Target sequence: MGFADSKKSINKLFLRDKPFLLLRTINESTQPVYATLLSKKIDCSYAYIVKLIKIMNKMDLIDFEVRDRKKIINLTQKGKKIFKILYELEH

Starting binder sequence: REERREAIEEEAERRMERFERQYSGSSQAEKVRELLKFIREAFKLMFDAFVAALASSDDDDDDDDDDLLTLLFQFFDHMLDSFVLRMARARRA

Co-folded model of the target and the binder:
Amino acid sequence: MGFADSKKSINKLFLRDKPFLLLRTINESTQPVYATLLSKKIDCSYAYIVKLIKIMNKMDLIDFEVRDRKKIINLTQKGKKIFKILYELEH
Amino acid sequence: REERREAIEEEAERRMERFERQYSGSSQAEKVRELLKFIREAFKLMFDAFVAALASSDDDDDDDDDDLLTLLFQFFDHMLDSFVLRMARARRA
Repeated sequence: MGFADSKKSINKLFLRDKPFLLLRTINESTQPVYATLLSKKIDCSYAYIVKLIKIMNKMDLIDFEVRDRKKIINLTQKGKKIFKILYELEH
Repeated sequence: REERREAIEEEAERRMERFERQYSGSSQAEKVRELLKFIREAFKLMFDAFVAALASSDDDDDDDDDDLLTLLFQFFDHMLDSFVLRMARARRA
């Protein structure tokens, strides 16, 4: 049956938008952002979120603040600028 | 290599030029040109970040180079998807 294929197809479609959703979630949060929050909010595996965060950090779109052996994720100025551009195209 | 980076920019430009041709004879042609100009500027900003990230990568992070390219085009695809949706809304409005 196509149930498993349908689920993978849906994930494949949403992976294209995940970088934007990650930036938006960080930008809109009023609480400290950890990778577990991002995984829950944008409905992605934790492994995928960790990978995406690593790559966004390499592009200087996010940075980390270490607290209590956990990493708080923040947008850089470049990350805020890119999010604003993407947001304006959608709205 | 510089040749690969140029090929990446050329691919993005080809995709945007295809849209310009698609709308060239329509009443929407000026709006399309304005939106794609904005997307070109946004892509250049993201491309510059991608190039800077490649330049700072260690040799043992070769898999990260593929992931950086993937992220660059995920943003670009998101922008083009937004463009398509925006043009569809403008047609209905």

The target was an ArnR1-like winged helix-turn-helix domain-containing protein from Parvarchaeum. The site was mostly helical, with a hydrophobic surface formed by target Pro19, Phe20, Leu23, Ile55, Met56, Met59, Leu61, Ile82, Ile85, Leu86 and Leu89. Charged target residues bordered it, including Arg16, Asp17, Lys51, Lys54, Lys58, Lys81, Glu88 and Glu90. The 93-residue minibinder faced this surface with its second and third helices.

All structures and binding effects here were computational predictions, and none was measured experimentally. Each step edited the binder and was compared with the baseline, the best design up to that point.

## Step 1: Phe38→Leu + Ser82→Ala

Binder Phe38, in helix 2, lay against target Ile85 and Leu89, while Ser82, in helix 3, touched target Leu89. Honestly, the double mutant looked like an improvement in the prediction, and it became the baseline.

Leu38 contacted target Glu88 and Leu89, Ala82 stayed against Leu89, and binder Ala53 lost touch with target Met59. A smaller hydrophobe and the removal of a hydroxyl may both have suited the nonpolar surroundings of Leu89, but their contributions could not be separated.

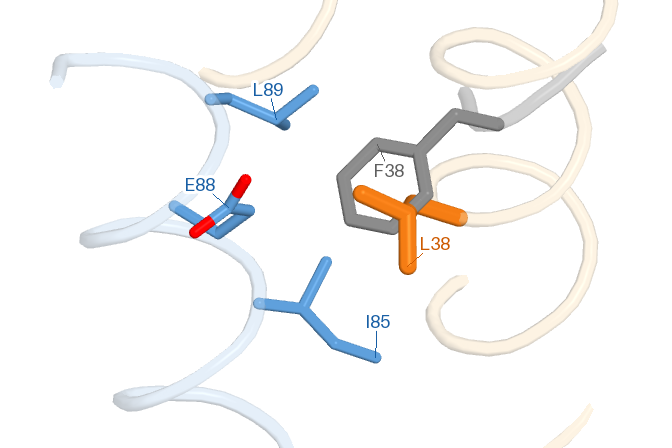
Phe38→Leu near target Ile85, Glu88 and Leu89, with the old side chain in gray, the new one in orange and target residues in blue. The close-ups each come from a single predicted structure, whose polar contacts are dashed; the text counts only contacts that most of the models share.

## Step 2: Leu38→Phe + Ala49→Glu

Binder Leu38 touched target Glu88 and Leu89, and Ala49, further along helix 2, rested on target Met59. The modeled complex suggested that these edits greatly loosened binding, so the baseline stood.

The variant had no reliable placement on the target. Since the starting design had accommodated Phe38, suspicion fell mainly on Glu49, which brought a larger, charged side chain to a nonpolar contact.

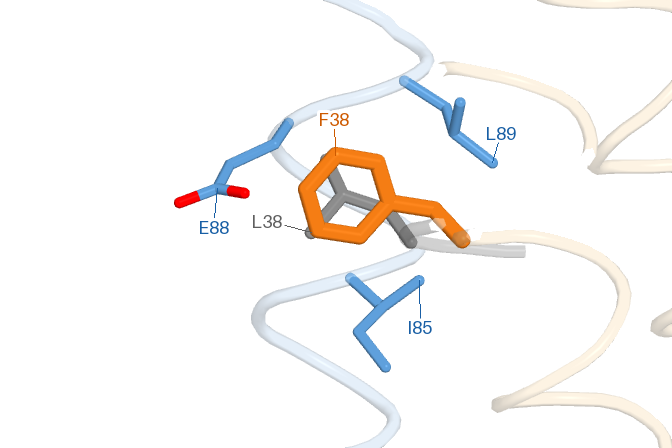
Leu38→Phe beside target Ile85, Glu88 and Leu89.

## Step 3: Asp67→Lys + Leu72→Thr

In binder helix 3, Asp67 formed a salt bridge with target Lys51 and touched Ile55, while Leu72 had no consistent target contact. Predicted binding deteriorated after these edits, and neither was kept.

Lys67 still met target Ile55 but lost the bridge, and Thr72 only grazed Met59. Binder His78 gained target Leu86, while Leu38 lost Glu88. A positive charge near Lys51 may have been unfavorable, and threonine, which forms helices less readily than leucine, may have weakened the binder itself.

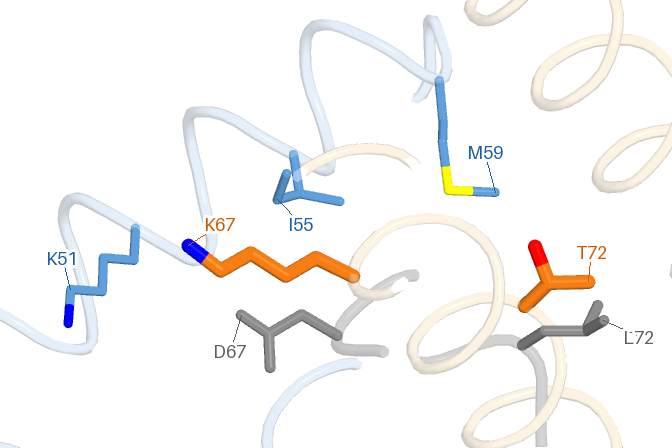
Asp67→Lys + Leu72→Thr with target Lys51, Ile55 and Met59.

## Step 4: Ala42→Val + Asp81→Arg

Binder Ala42, in helix 2, sat against target Ile85, and Asp81, in helix 3, paired with target Arg16. Engineered into the baseline, the edits roughly preserved predicted binding and were not adopted.

Val42 reached both target Ile82 and Ile85. Binder Leu38 also gained Ile85, but Met46 lost Ile82. Arg81 lay against the like-charged target Arg16 while forming a salt bridge with Asp17. The adjacent opposite charges on the target apparently offered a partner for either sign.

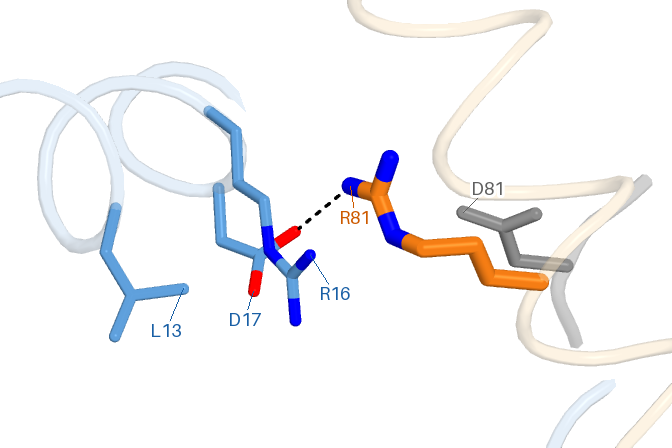
Asp81→Arg near target Leu13, Arg16 and Asp17.

## Step 5: Leu35→Lys + Glu41→Gln

In binder helix 2, Leu35 touched target Leu89, while Glu41 lay along target Lys81 and Ile85 and formed a salt bridge with the lysine. Honestly, the modeled mutant looked like a large step backward, and it was dropped.

Lys35 still reached Leu89, but Gln41 only brushed Ile85. Binder Leu38 lost target Glu88, and binder Arg86 traded its hydrogen bond to the Glu88 backbone for one to the Glu90 backbone. Either the lost ion pair or the new charge beside a leucine could have been costly.

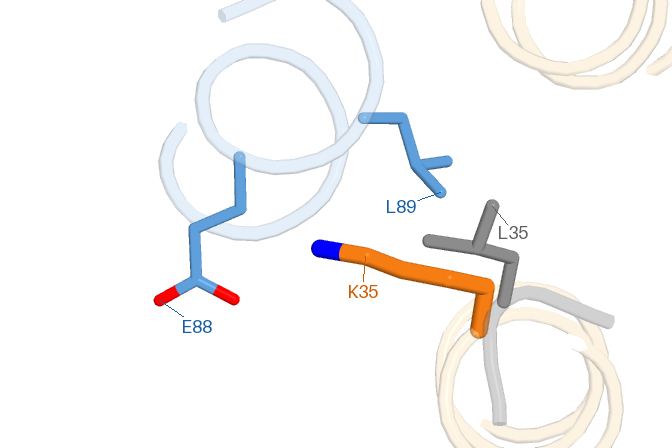
Leu35→Lys beside target Glu88 and Leu89.

## Step 6: Ile39→Arg + Met79→Phe

Binder Ile39, from helix 2, and Met79, from helix 3, converged on target Leu89, with Met79 also touching Leu86. The modeled complex suggested much looser binding with these edits, and the baseline was retained.

No dependable binding arrangement emerged. Arginine introduced charge into a hydrophobic cluster, and phenylalanine replaced a flexible chain with a rigid ring. Either might have disrupted the fit around Leu89.

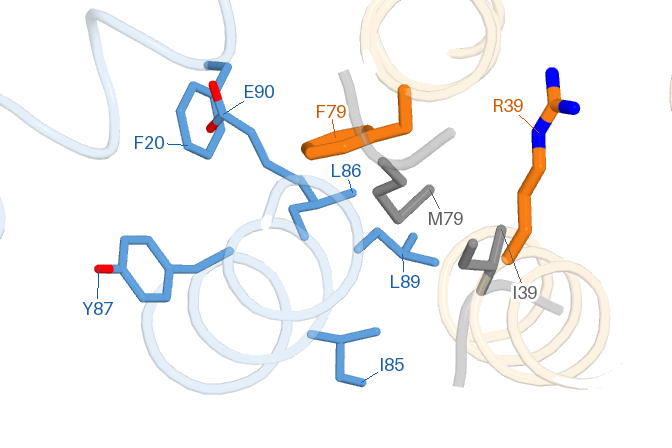
Ile39→Arg + Met79→Phe among target Phe20, Ile85, Leu86, Tyr87, Leu89 and Glu90.

## Step 7: Phe50→Lys + Arg86→Asn

Binder Phe50, in helix 2, skimmed target Met59, and Arg86, in helix 3, hydrogen-bonded to the backbone of target Glu88 and Leu89. Predicted binding deteriorated sharply, so both edits were discarded.

The binder's position on the target became uncertain. Asparagine was probably too short to replace arginine at those backbone groups near the end of the target helix, while Lys50 may have put charge where a nonpolar side chain was preferred.

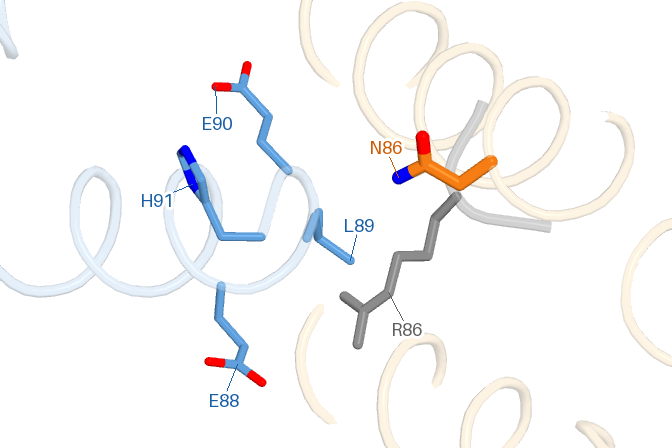
Arg86→Asn near target Glu88, Leu89, Glu90 and His91, with the variant laid onto the earlier design's pose.

## Step 8: Gln74→Leu + Met79→His

In binder helix 3, Gln74 touched target Pro19, and Met79 lay against target Leu86 and Leu89. Engineered into the baseline, these edits greatly loosened predicted binding and were rejected.

The model could not place this variant with confidence. Both variants with a ring at position 79 had now fared this way, hinting that the space suited a flexible, nonpolar chain, although each had carried a second edit.

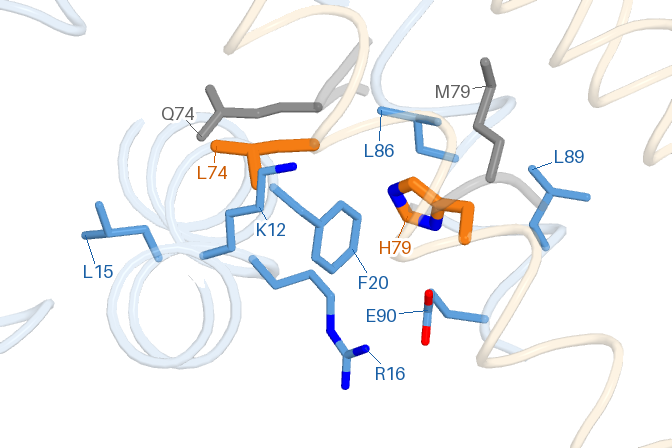
Gln74→Leu + Met79→His with target Lys12, Leu15, Arg16, Phe20, Leu86, Leu89 and Glu90.

## Step 9: Leu72→Glu + Asp81→Asn

Binder Leu72 had no regular partner on the target, whereas Asp81 formed a salt bridge with target Arg16. Honestly, this mutant looked like a major step backward in predicted binding, and the baseline stayed.

Glu72 likewise made no lasting contact, and Asn81 touched Arg16 without the ion pair. Binder Arg86 gained target His91, while Ala53 lost Lys58. These contacts did not explain so large a drop, since step 4 had tolerated losing Asp81, albeit with a replacement bridge. Glu72 may have disturbed hydrophobic packing within the binder.

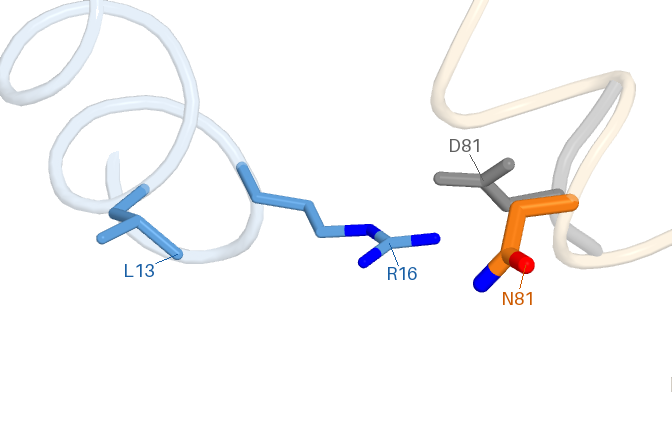
Asp81→Asn beside target Leu13 and Arg16.

## Step 10: Asp61→Ser + Leu68→Ser

Binder Asp61, in the loop before helix 3, had no persistent target contact in the baseline. Leu68, within that helix, covered target Ile55 and Met59. The modeled complex suggested that the edits loosened binding, and they were set aside.

Ser61 remained unengaged, and Ser68 kept Met59 but lost Ile55. The likelier cost was at position 68, where a small polar side chain covered less of the hydrophobic patch.

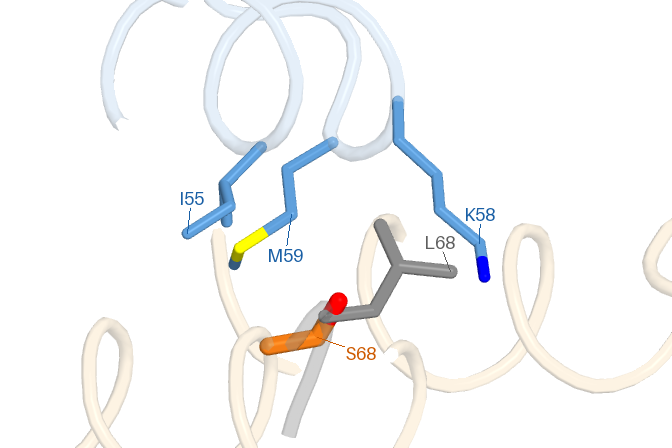
Leu68→Ser near target Ile55, Lys58 and Met59.

## Step 11: Gln74→Leu + Asp81→Glu

Binder Gln74 rested on target Pro19, and Asp81 paired with target Arg16. Predicted binding remained comparable after these edits, leaving the baseline unchanged.

Leu74 spread across target Leu15, Arg16 and Pro19, and Glu81 maintained the salt bridge. Binder Phe50 settled against target Met59, but His78 lost its hydrogen bond to Asp17, so gains and losses may have canceled. The tolerance of Leu74 here pointed to His79 as the likelier problem in step 8.

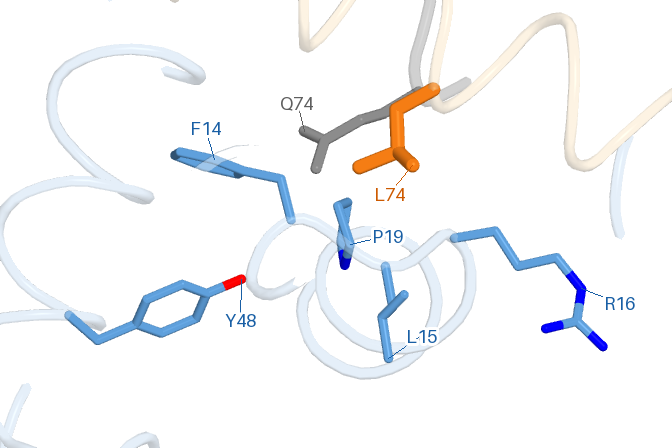
Gln74→Leu with target Phe14, Leu15, Arg16, Pro19 and Tyr48.

## Step 12: Phe75→Tyr + His78→Asn

Binder Phe75, in helix 3, nestled among target Pro19, Leu23, Leu61, Ile82 and Leu86. His78, a turn away, touched target Phe20 and hydrogen-bonded to Asp17 and Glu90. Engineered into the baseline, the edits markedly loosened predicted binding and were not kept.

Tyr75 hydrogen-bonded to the Pro19 backbone but lost Ile82, and Asn78 retained only a faint contact with Asp17. Binder Leu38 lost target Glu88, and Arg86 lost its bond to the Leu89 backbone. The new hydrogen bond probably could not offset a hydroxyl in a nonpolar pocket, the loss of histidine's contacts, or both.

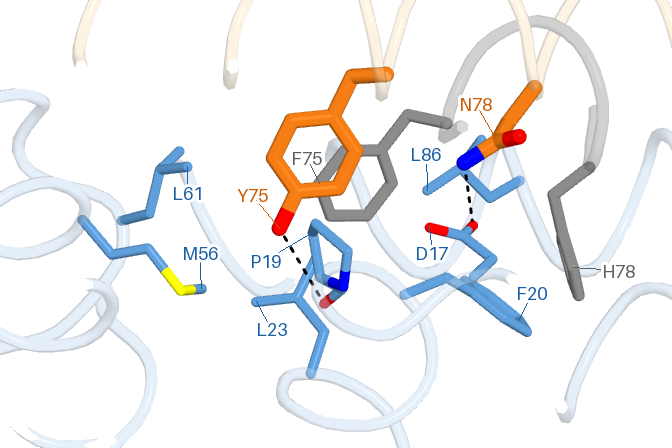
Phe75→Tyr + His78→Asn among target Asp17, Pro19, Phe20, Leu23, Met56, Leu61 and Leu86.

## Step 13: Leu71→Val + Phe75→Met

Binder Leu71, in helix 3, touched target Pro19, Ile55, Met56 and Met59, next to Phe75 in the pocket lined by Pro19, Leu23, Leu61, Ile82 and Leu86. Honestly, the mutant looked like an improvement in the model, and it became the new baseline.

Val71 gave up only Met56, and Met75 contacted target Pro19, Phe20, Met56 and Leu61. Binder Leu72 gained target Met59, His78 gained Leu86, and Met79 switched from Leu86 to Phe20. Gln74 lost Pro19, and His78 lost its bond to Glu90. Smaller or more flexible hydrophobes may together have let the helix settle more favorably.

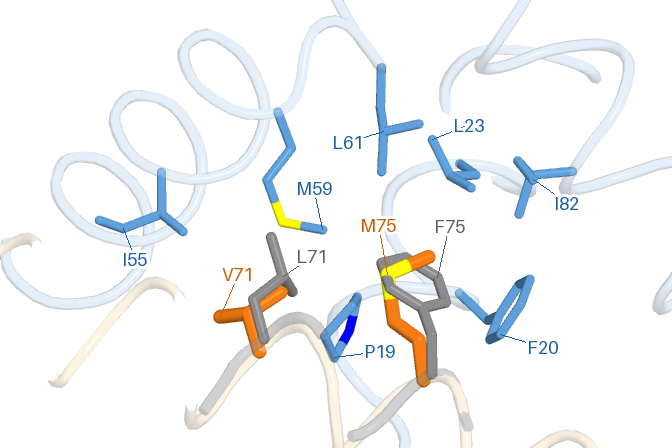
Leu71→Val + Phe75→Met with target Pro19, Phe20, Leu23, Ile55, Met59, Leu61 and Ile82.

## Step 14: Arg5→Ile + Thr70→Asp

Neither binder Arg5, in helix 1, nor Thr70, in helix 3, consistently touched the target. The modeled complex suggested essentially unchanged binding, and the baseline stood.

The replacements also stayed clear of the target, which probably explained why such different chemistry mattered so little.

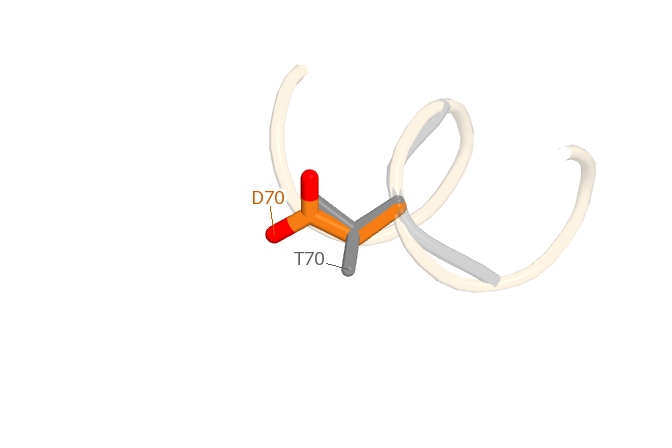
Thr70→Asp, with no target residue close enough to be drawn.

## Step 15: Phe50→Val + Asp67→Ala

Binder Phe50 had no stable target contact in this baseline, while Asp67 touched target Ile55 and formed a salt bridge with Lys51. Predicted binding remained comparable, and the edits were not carried forward.

Val50 reached target Met59, and Ala67 kept Ile55. Binder Glu41 lost target Ile85, and Leu72 lost Met59. Binder Asp64 took over the bridge to Lys51, which may have made Asp67 dispensable. In hindsight, step 3 more likely suffered from the added positive charge or from Thr72 than from removing the aspartate.

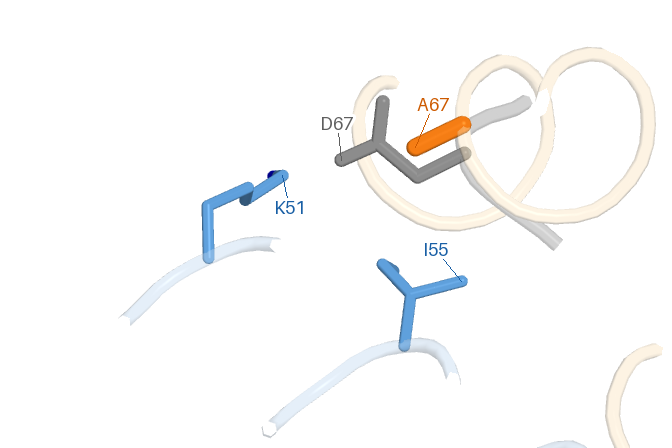
Asp67→Ala beside target Lys51 and Ile55.

## Step 16: Met75→Phe + His78→Gln

Binder Met75 contacted target Pro19, Phe20, Met56 and Leu61, and His78 lay against target Asp17, Phe20 and Leu86. Engineered into the baseline, these edits loosened predicted binding and were dropped.

Phe75 kept the methionine's partners and added Leu23 and Ile82, while Gln78 lost Asp17. Binder Gln74 gained target Pro19 and a hydrogen bond to the Leu15 backbone, and Met79 returned from Phe20 to Leu86. Broader contact thus did not ensure a better prediction. Both replacements of His78 had accompanied declines, suggesting that histidine mattered, though position 75 had changed each time too.

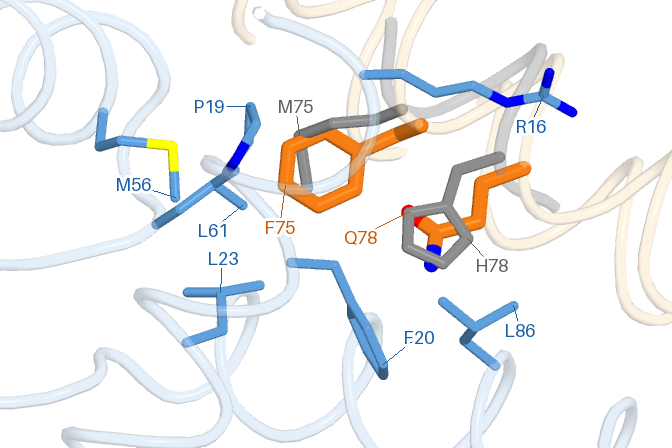
Met75→Phe + His78→Gln among target Arg16, Pro19, Phe20, Leu23, Met56, Leu61 and Leu86.

## The resulting design

The best design came from step 13 and carried Phe38→Leu + Leu71→Val + Phe75→Met + Ser82→Ala. Its predicted binding was far better than that of the start, and its interface was modeled with confidence.

Final binder sequence: REERREAIEEEAERRMERFERQYSGSSQAEKVRELLKLIREAFKLMFDAFVAALASSDDDDDDDDDDLLTVLFQMFDHMLDAFVLRMARARRA

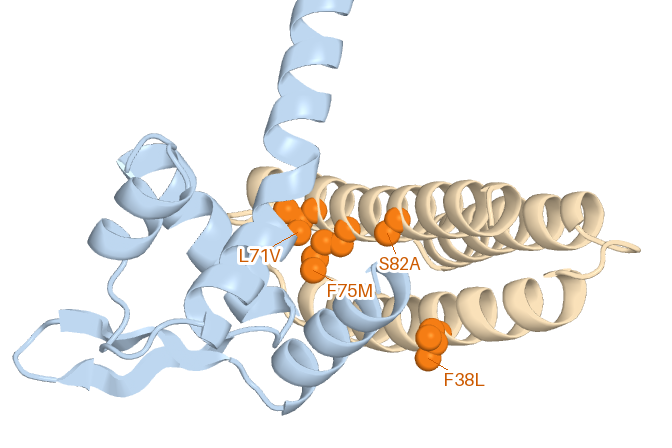
The whole final complex, with the target in pale blue, the binder in pale orange and side chains that differ from the start as orange spheres.

## What the predictions favored

The predictions favored nonpolar, mostly aliphatic side chains across the center of the site. Binder Leu68, Val71 and Met75 covered the surface around target Pro19, Ile55, Met56, Met59 and Leu61, with Met46, Ala49 and Leu72 joining at Met59. Binder Ala42 and Leu45 met target Ile85 and Ile82, respectively. Leu35, Ile39 and a flexible Met79 gathered around target Leu89, with Leu38 and Ala82 preferred as a pair nearby.

At the rim, the favored design kept binder His78 against target Asp17, Phe20 and Leu86, and Arg86 at the backbone of target Glu88 and Leu89. Acidic binder residues met the target's lysines: Glu41 at Lys81, Asp64 at Lys54 and Lys58, and Asp67 at Lys51. Position 67 also tolerated alanine, position 74 leucine, and position 81 either charge.

Because edits came in pairs, the warnings remained inferences. The predictions disfavored variants with charged or polar side chains at binder positions 35, 39, 49, 50, 68 and 72, lysine at 67, tyrosine at 75 or a ring at 79, as well as those that gave up Glu41, His78 or Arg86.